The target is a colicin D immunity protein domain-containing protein from Mycobacteriaceae, possibly a single domain of it: MSASLLDPTFLALLKNLDLFIAQEITPGEFETRFMQGNGKLLRQTMDGYKFSYDTYMNLFYVVDDYVEHPDLRTEPEGLGDDDLREAAVAARAGFNGELAALRLDAYGHPLTDFR

The starting design is an antibody Fv: VH: EVQLVESGGGLVQPGGSLRLSCATSGFTRRSLSMSWVRQAPGKGLVWIGEVFKKFDYENYTPSLKDQFTISRDNAKNTLYLQMNSLRAEDTAVYYCTRDSLPNVPEQYIAMEYWGQGTLVTVSS VL: DIQMTQSPSSLSASVGDRVTITCRASQDARDRVNWYQQKPGKAPKLLIYYASNLQSGVPSRFSGSGSGTDFTFTISSLQPEDIATYYCQQSRSFVFTFGQGTKLEIK

Predicted starting complex, target first:
């Protein structure tokens, strides 16, 4: 089995996206894990990472505006759980499309072992 | 009505420091990041950097990173620019700007809103 | 960082003329190039975002095109109120950069 070609921090993001989309972790737990990994990922995207800056940043901006507890959401500020999940689905699809264009699976393993 | 109002500009001696403020109001859409842009007299626009709503992270033009610090007070809807070790080439009009609001899943990153600017003059 | 090279630096044209301004990015910017108008003594105003999308309230005589490294901004029929300096700007990378500007004057 070929090793993943992805940086471990980015691979962790993909796994946390899948856990959140599958409802195996809460929206608040997803937010927490995202924020813990964010600083390194931002620097990597600045270094010309192969994946779209926009795909990452669309998700980043939604997490930045997300407010876990509904009574702390003030109009016009604060996104809810459904907004975060919609953004997670869109980000995962965007990353999958970019990985497939590189002939990689959903976690960055080569789709073919042949030349 | 959306407003961005810069203040705190003025005359400062070389080597000095200055803190600019940008008060914001009237936004009916979500706001994610705010930036500072400067323009020396008769010259072009130079992006300085940006800060985000709740992430403790700033992003800067690398050559300016050691001289400028951007911060944000979300409770007051105010953006700040701390400028240190000022030199004559830092003489400029300083604008605060706000990016277009994101739409899930797609967003457009462009400086949609601009203040009218505040002049900083660095002169001995 | 992606550097933006804008040309021409200045331009004189007559009312009614078609005006074209170009920007070249030092690296692939995809379609993440915006265009701004700055009238004398005023703050910049966003006209075009992401190469070709017209900002709300901007007259339809303004347009943009391009992708990758070559971008074009066009005024289809120049009006007297279009006296301004025009800037391109890339938002593909974290470090946003502007072209040096094109000063547009009416003959």
């Amino acid at each position: 089995m070929s090793a993943s070609l992805l940086d471990p921090t980015f691979l962790a993001l993909l796994k946390n996206l899948d856990l959140f989309i599958a409802q195996e972790i809460t929206p608040g737990e997803f937010e927490t894990r995202f924020m813990q990994g964010n600083g390194k990922l931002l620097r990597q995207t600045m270094d010309g990472y192969k994946f779209s800056y926009d795909t990452y940043m669309n998700l980043f901006y939604v997490v930045d505006d997300y407010v876990e507890h509904p009574d702390l959401r003030t109009e016009p500020e604060g996104l809810g759980d459904d907004d975060l999940r919609e953004a997670a689905v869109a980000a995962r699809a965007g990353f999958n499309g970019e990985l497939a264009a590189l002939r990689l699976d959903a976690y960055g393993h080569p789709l073919t072992d042949f030349r | 009505e959306v407003q961005l109002v810069e203040s705190g500009g003025g005359l400062v001696q070389p080597g000095g420091s200055l803190r600019l403020s940008c008060a914001t109001s009237g936004f009916t859409r979500r706001s994610l990041s705010m930036s500072w842009v400067r323009q020396a007299p008769g010259k072009g626009l130079v992006w300085i950097g940006e800060v985000f709503k709740k992430f403790d992270y700033e992003n800067y033009t690398p050559s300016l990173k050691d001289q400028f610090t951007i911060s944000r007070d979300n409770a007051k809807n105010t953006l700040y620019l701390q400028m240190n070790s000022l030199r004559a080439e830092d003489t400029a009009v300083y604008y605060c700007t706000r990016d277009s609001l994101p739409n899930v899943p797609e967003q457009y990153i462009a400086m949609e809103y601009w203040g009218q600017g505040t002049l900083v003059t660095v002169s001995s | 960082d992606i550097q933006m090279t804008q040309s021409p630096s200045s331009l004189s044209a007559s009312v009614g003329d078609r005006v074209t301004i170009t920007c070249r990015a030092s690296q692939d910017a995809r379609d993440r190039v915006n265009w701004y108008q700055q009238k004398p003594g005023k703050a910049p105003k966003l006209l075009i975002y992401y190469a070709s999308n017209l900002q709300s309230g901007v007259p339809s005589r303004f347009s943009g095109s391009g992708s990758g490294t070559d971008f074009t901004f066009t005024i289809s029929s120049l009006q007297p109120e279009d006296i301004a300096t025009y800037y391109c700007q890339q938002s593909r990378s974290f470090v946003f950069t502007f072209g040096q500007g094109t000063k547009l004057e009416i003959k």

Binder residues are marked HC (heavy chain) or LC (light chain) and numbered sequentially along each chain; unmarked residues belong to the target. All structures and outcomes here are computed, and none has been tested experimentally.

The site is largely helical. At the start, CDR-H2 lies against M35, M57, F60 and Y61, while basic side chains from CDR-H1 and CDR-H2 meet the acidic E31, D65 and E77. CDR-H3 reaches N58, Y61, V62 and E86, and the light chain sits by M46, Y53 and D54.

Trial 1, HC F52L, ranks worse than the starting design, the initial baseline. In CDR-H2 the phenylalanine rests against M57, F60 and Y61. Leucine is also hydrophobic but may be too small to fill this aromatic patch. The variant has no reliable pose, so its contacts cannot be read.

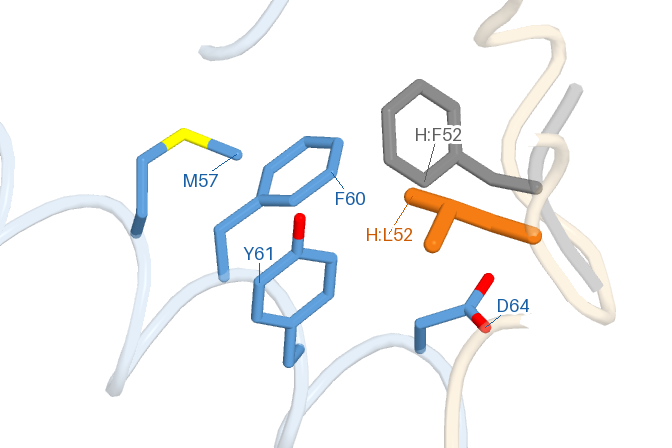
HC F52L beside target M57, F60, Y61 and D64, with the old side chain in gray, the new one in orange and target residues in blue. In every panel, a dashed line is a polar contact in that particular model; the text counts only contacts that most of the models share.

Trial 2 combines HC T28W, HC K54V and LC R30L, and scores below the baseline. HC T28 and LC R30 only graze the target, whereas HC K54 forms a salt bridge with E31 and hydrogen bonds to the backbone of V63 and Y66. Valine's side chain can do neither, making it the likeliest cause, though the mutations are not separated and the pose is uncertain.

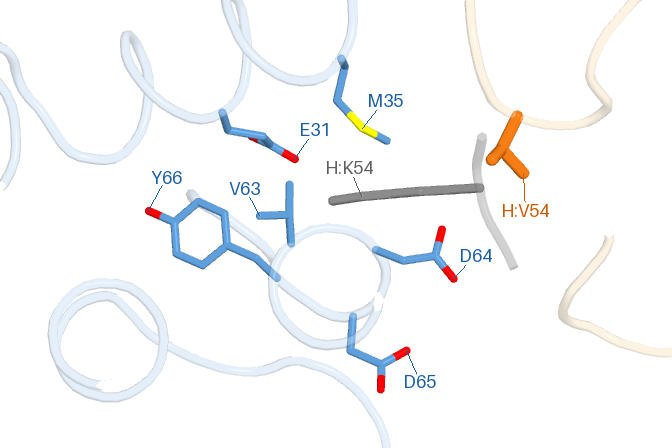
HC K54V with target E31, M35 and V63 through Y66.

In trial 3, HC T28I, HC K53N and HC V104T together are predicted to weaken binding. Asparagine lacks the charge that pairs HC K53 with D65 and E77, and threonine puts a hydroxyl where HC V104 meets V62, E86 and A87. Either could matter, but no dependable pose emerges.

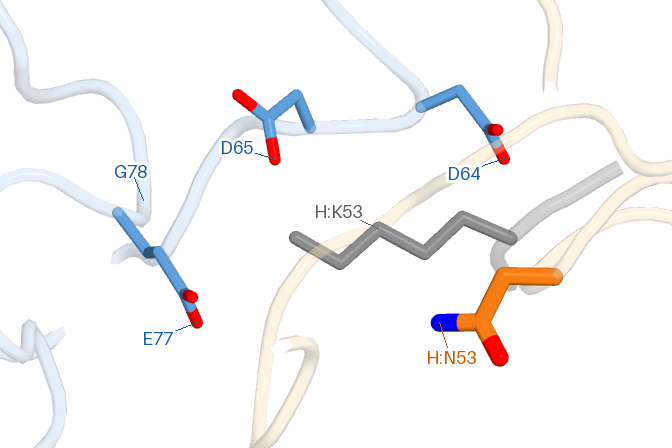
HC K53N with target D64, D65, E77 and G78.

Trial 4, LC R32N, is inferior by the score. This CDR-L1 arginine forms a salt bridge with D54, which the shorter, neutral asparagine cannot reproduce. That loss plausibly explains why the model no longer places the binder with confidence.

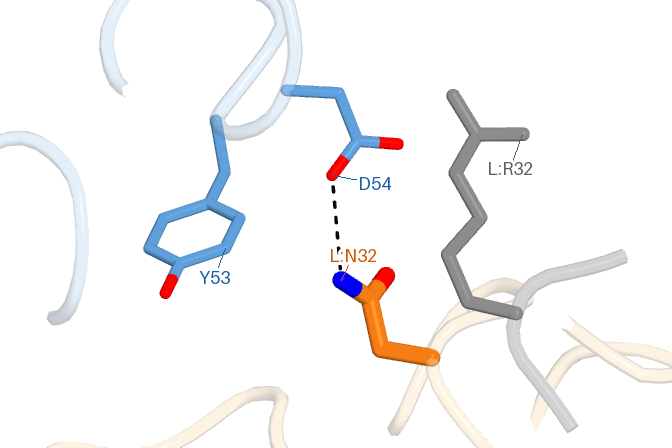
LC R32N near target Y53 and D54.

Trial 5 makes HC R30H, HC F52V and HC K53R, and ranks worse. Histidine probably gives up the salt bridge from HC R30 to D65, valine shrinks the contact with M57, F60 and Y61, and arginine reshapes the charge facing D65 and E77. With the pose unresolved, their effects cannot be apportioned.

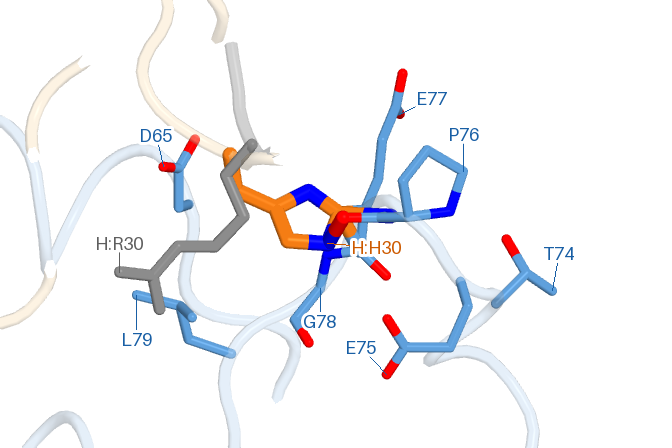
HC R30H with target D65 and T74 through L79.

Trial 6, with HC L32G, HC F52Y and HC K53F, is predicted to bind worse. Glycine removes a side chain lying against Y61 and D65, tyrosine brings a hydroxyl to a hydrophobic patch, and phenylalanine replaces a positive charge beside acidic residues. Again the pose is unreliable, and the starting design remains the baseline.

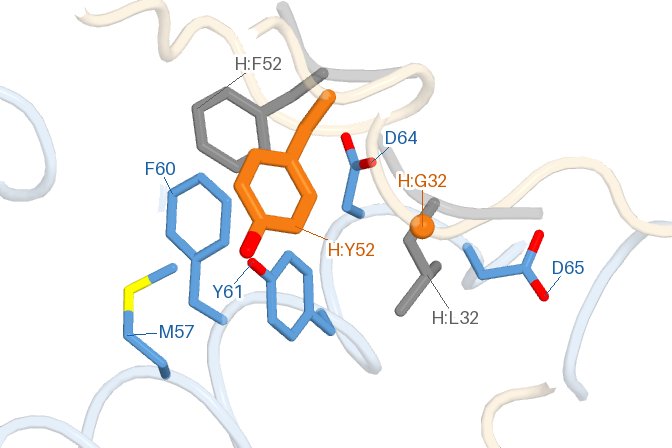
HC F52Y and HC L32G laid onto the earlier design's pose, with target M57, F60, Y61, D64 and D65.

Trial 7, HC Q107F, scores far above the baseline and replaces it. In CDR-H3, glutamine hydrogen bonds to N58 and touches Y61. Phenylalanine gives up that bond but covers N58, Y61 and V62, suggesting that nonpolar coverage is worth more here. Elsewhere, HC Y57 shifts from L42 to R43, and HC K53 gains a salt bridge with E75.

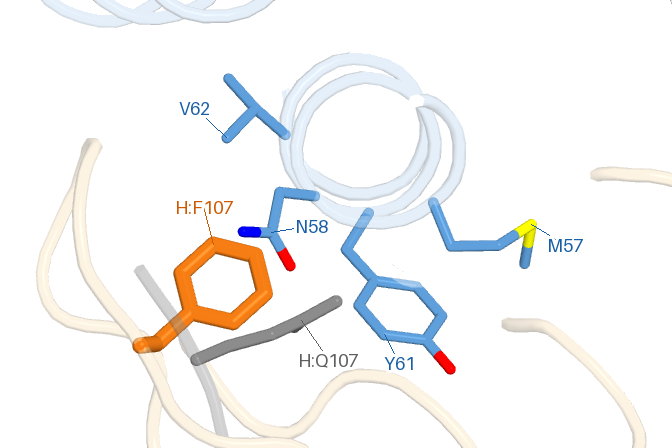
HC Q107F with target M57, N58, Y61 and V62.

Trial 8, HC I109L, ranks far worse. The CDR-H3 isoleucine now contacts Y53 and Y61, but leucine keeps only Y61. HC E50 also loses its hydrogen bond to Y53, and HC F52 its contact with M57. Moving a branch in the side chain apparently disturbs the surrounding fit.

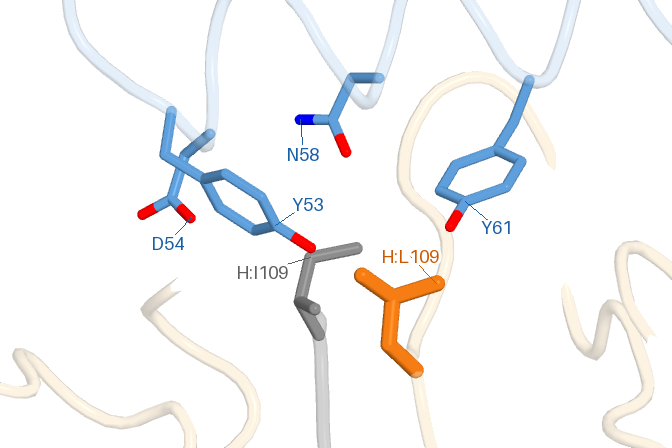
HC I109L with target Y53, D54, N58 and Y61.

Trial 9, HC P105T, is predicted to weaken binding. Proline in CDR-H3 touches E86 and A90, while threonine retains only E86, and the hydrogen bond from HC E50 to Y53 disappears. Proline's restraint on the loop may matter more than its own contacts.

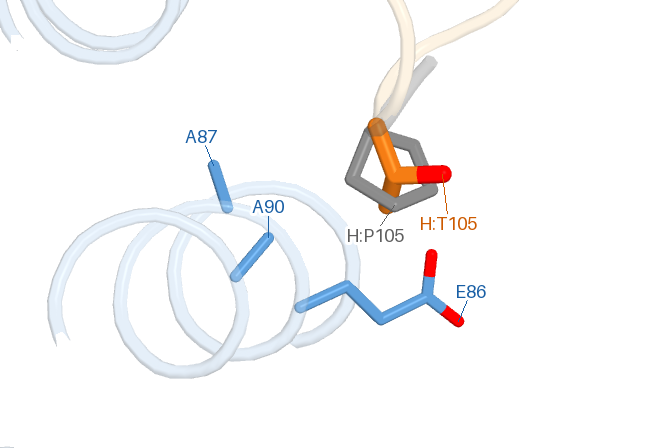
HC P105T with target E86, A87 and A90.

Trial 10, HC S33G, is superior by the score and is carried forward. The CDR-H1 serine lies against Y61, whereas glycine makes no stable contact. HC K54 gains contact with M35 and LC R92 a hydrogen bond to the F51 backbone, while the salt bridge to E75 goes. Extra room near Y61 may let the binder settle, but the contacts give no direct explanation.

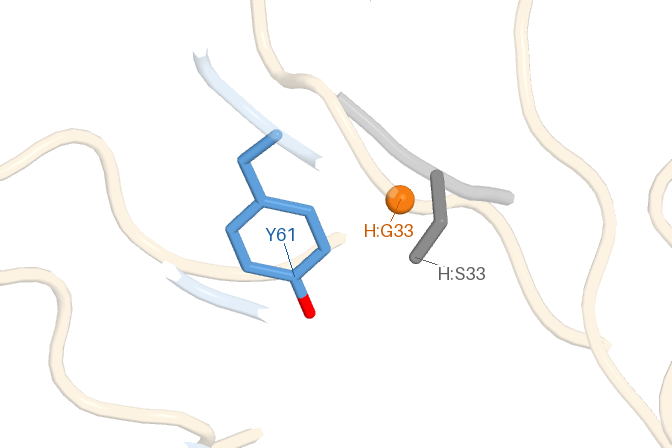
HC S33G beside target Y61.

Trial 11 brings together HC D99E, HC F107Y and HC I109L, and scores far below the baseline, with no trustworthy pose. All the original residues meet Y61, HC D99 through a hydrogen bond. HC I109L was costly alone, so this result says little about the longer acid or the added hydroxyl.

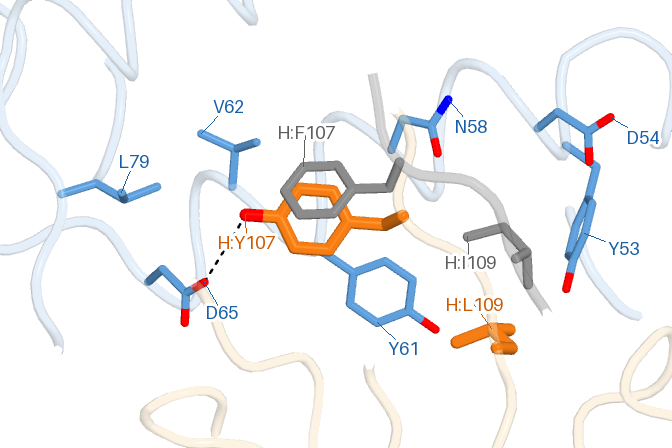
HC F107Y and HC I109L with target Y53, D54, N58, Y61, V62, D65 and L79.

Trial 12, HC K53R, is predicted to bind far worse. Arginine preserves the backbone hydrogen bond to D64 but loses lysine's salt bridges with D65 and E77. The bonds from HC E50 to Y53 and HC D99 to Y61 also go. Charge alone seems insufficient, and the bulkier group may not fit.

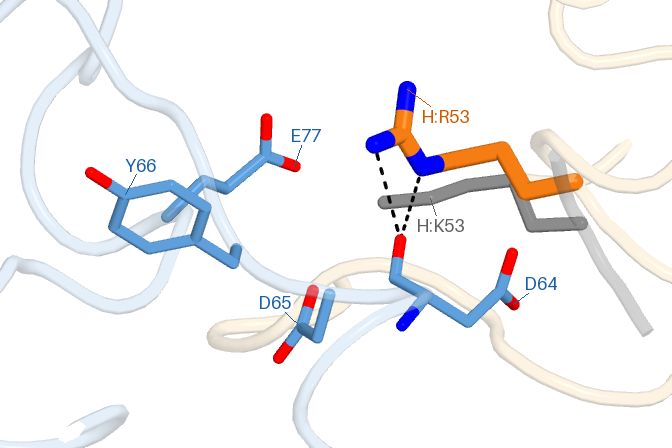
HC K53R with target D64, D65, Y66 and E77.

Trial 13, LC R92G, ranks far worse. This CDR-L3 arginine hydrogen bonds to the backbone of K50 and F51, lies against S52, and pairs its own backbone with that of Y53. Glycine keeps none of this, and some heavy-chain contacts fade too, suggesting that the arginine anchors this edge of the interface.

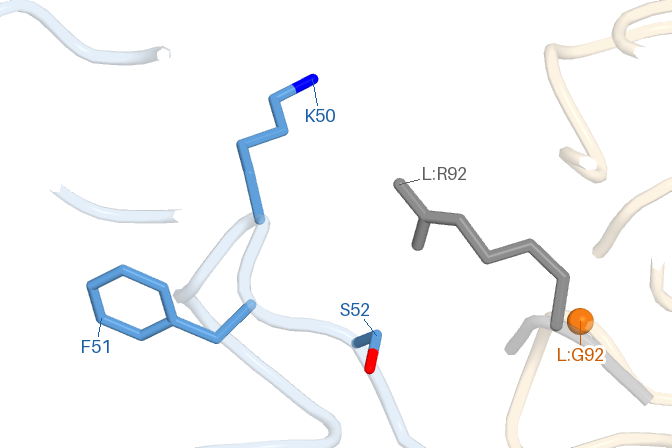
LC R92G with target K50, F51 and S52.

Trial 14 combines HC F55M, HC Y57F and HC I109Y, is predicted to strengthen binding, and becomes the baseline. In CDR-H2, flexible methionine extends the contact with M35 and F60 to F34, V63 and D64, while HC F57 adds G39 to R43 and F60. HC Y109 keeps Y53 and Y61, reaches D54 and M57, and hydrogen bonds to N58 and the backbone of M57 and N58. Any of the mutations could contribute.

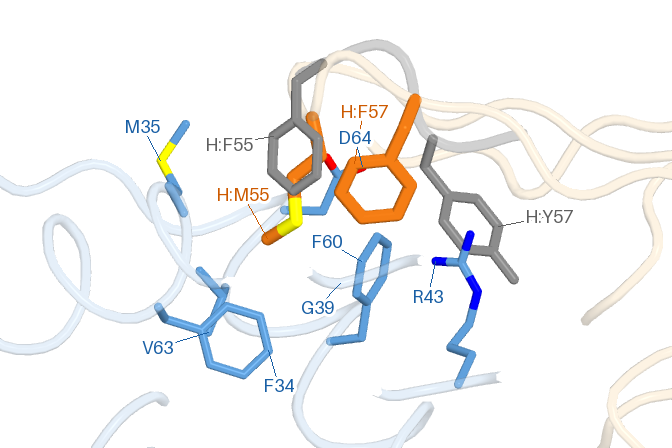
HC F55M and HC Y57F with target F34, M35, G39, R43, F60, V63 and D64.

Trial 15, HC Y109L, is far inferior by the score. Leucine still touches Y53, D54 and Y61 but loses M57 and the hydrogen bonds. This supports tyrosine's ring and hydroxyl here, although leucine also trailed isoleucine, so the trial does not isolate the benefit of HC I109Y.

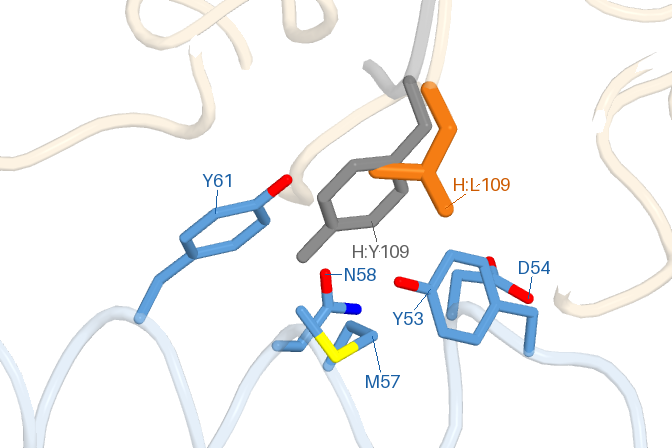
HC Y109L with target Y53, D54, M57, N58 and Y61.

Trial 16 repeats HC P105T on the current baseline and scores below it. Both residues merely brush E86, so direct contacts do not explain the result. HC Y109 loses its hydrogen bond to the M57 backbone, consistent with proline shaping CDR-H3.

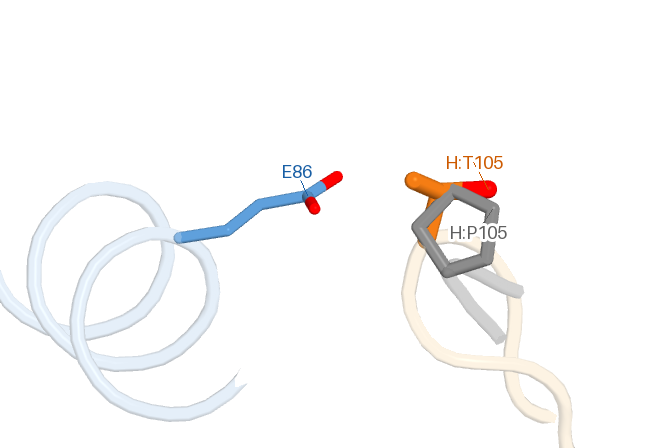
HC P105T near target E86.

The best design is that of trial 14, carrying HC S33G, HC F55M, HC Y57F, HC Q107F and HC I109Y. It ranks far better than the start and has a confidently predicted interface: VH: EVQLVESGGGLVQPGGSLRLSCATSGFTRRSLGMSWVRQAPGKGLVWIGEVFKKMDFENYTPSLKDQFTISRDNAKNTLYLQMNSLRAEDTAVYYCTRDSLPNVPEFYYAMEYWGQGTLVTVSS VL: DIQMTQSPSSLSASVGDRVTITCRASQDARDRVNWYQQKPGKAPKLLIYYASNLQSGVPSRFSGSGSGTDFTFTISSLQPEDIATYYCQQSRSFVFTFGQGTKLEIK

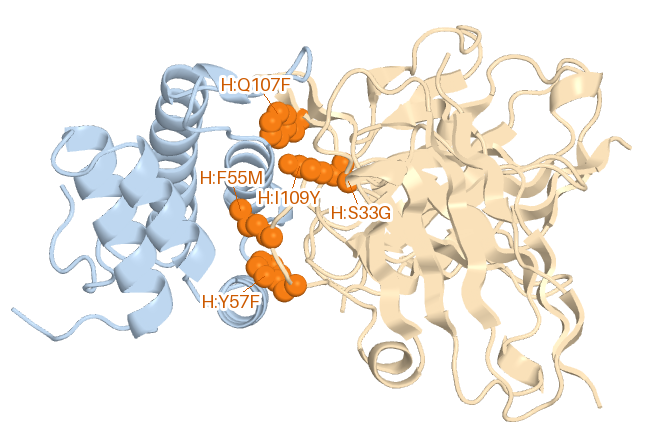
The final complex, with the target in pale blue, the binder in pale orange and side chains that differ from the start as orange spheres.

The predictions favor aromatic coverage of the helix running from Y53 to V62: phenylalanine at HC 52 and HC 107, and tyrosine at HC 109, which can also hydrogen bond to N58. Around Y61 they prefer glycine to serine at HC 33, and they favor proline at HC 105, probably for loop shape. Methionine at HC 55 and phenylalanine at HC 57 fit the patch around M35, R43 and F60, though neither is tested alone.

At the polar rim, they favor lysine at HC 53 for D65, arginine at LC 32 for D54, and arginine at LC 92 for the K50–S52 loop. Lysine at HC 54, facing E31, looks worth keeping on less direct evidence. They argue against shortening these basic side chains, and against assuming that similar residues are interchangeable: leucine at HC 52 or HC 109 and arginine at HC 53 are all predicted to weaken binding.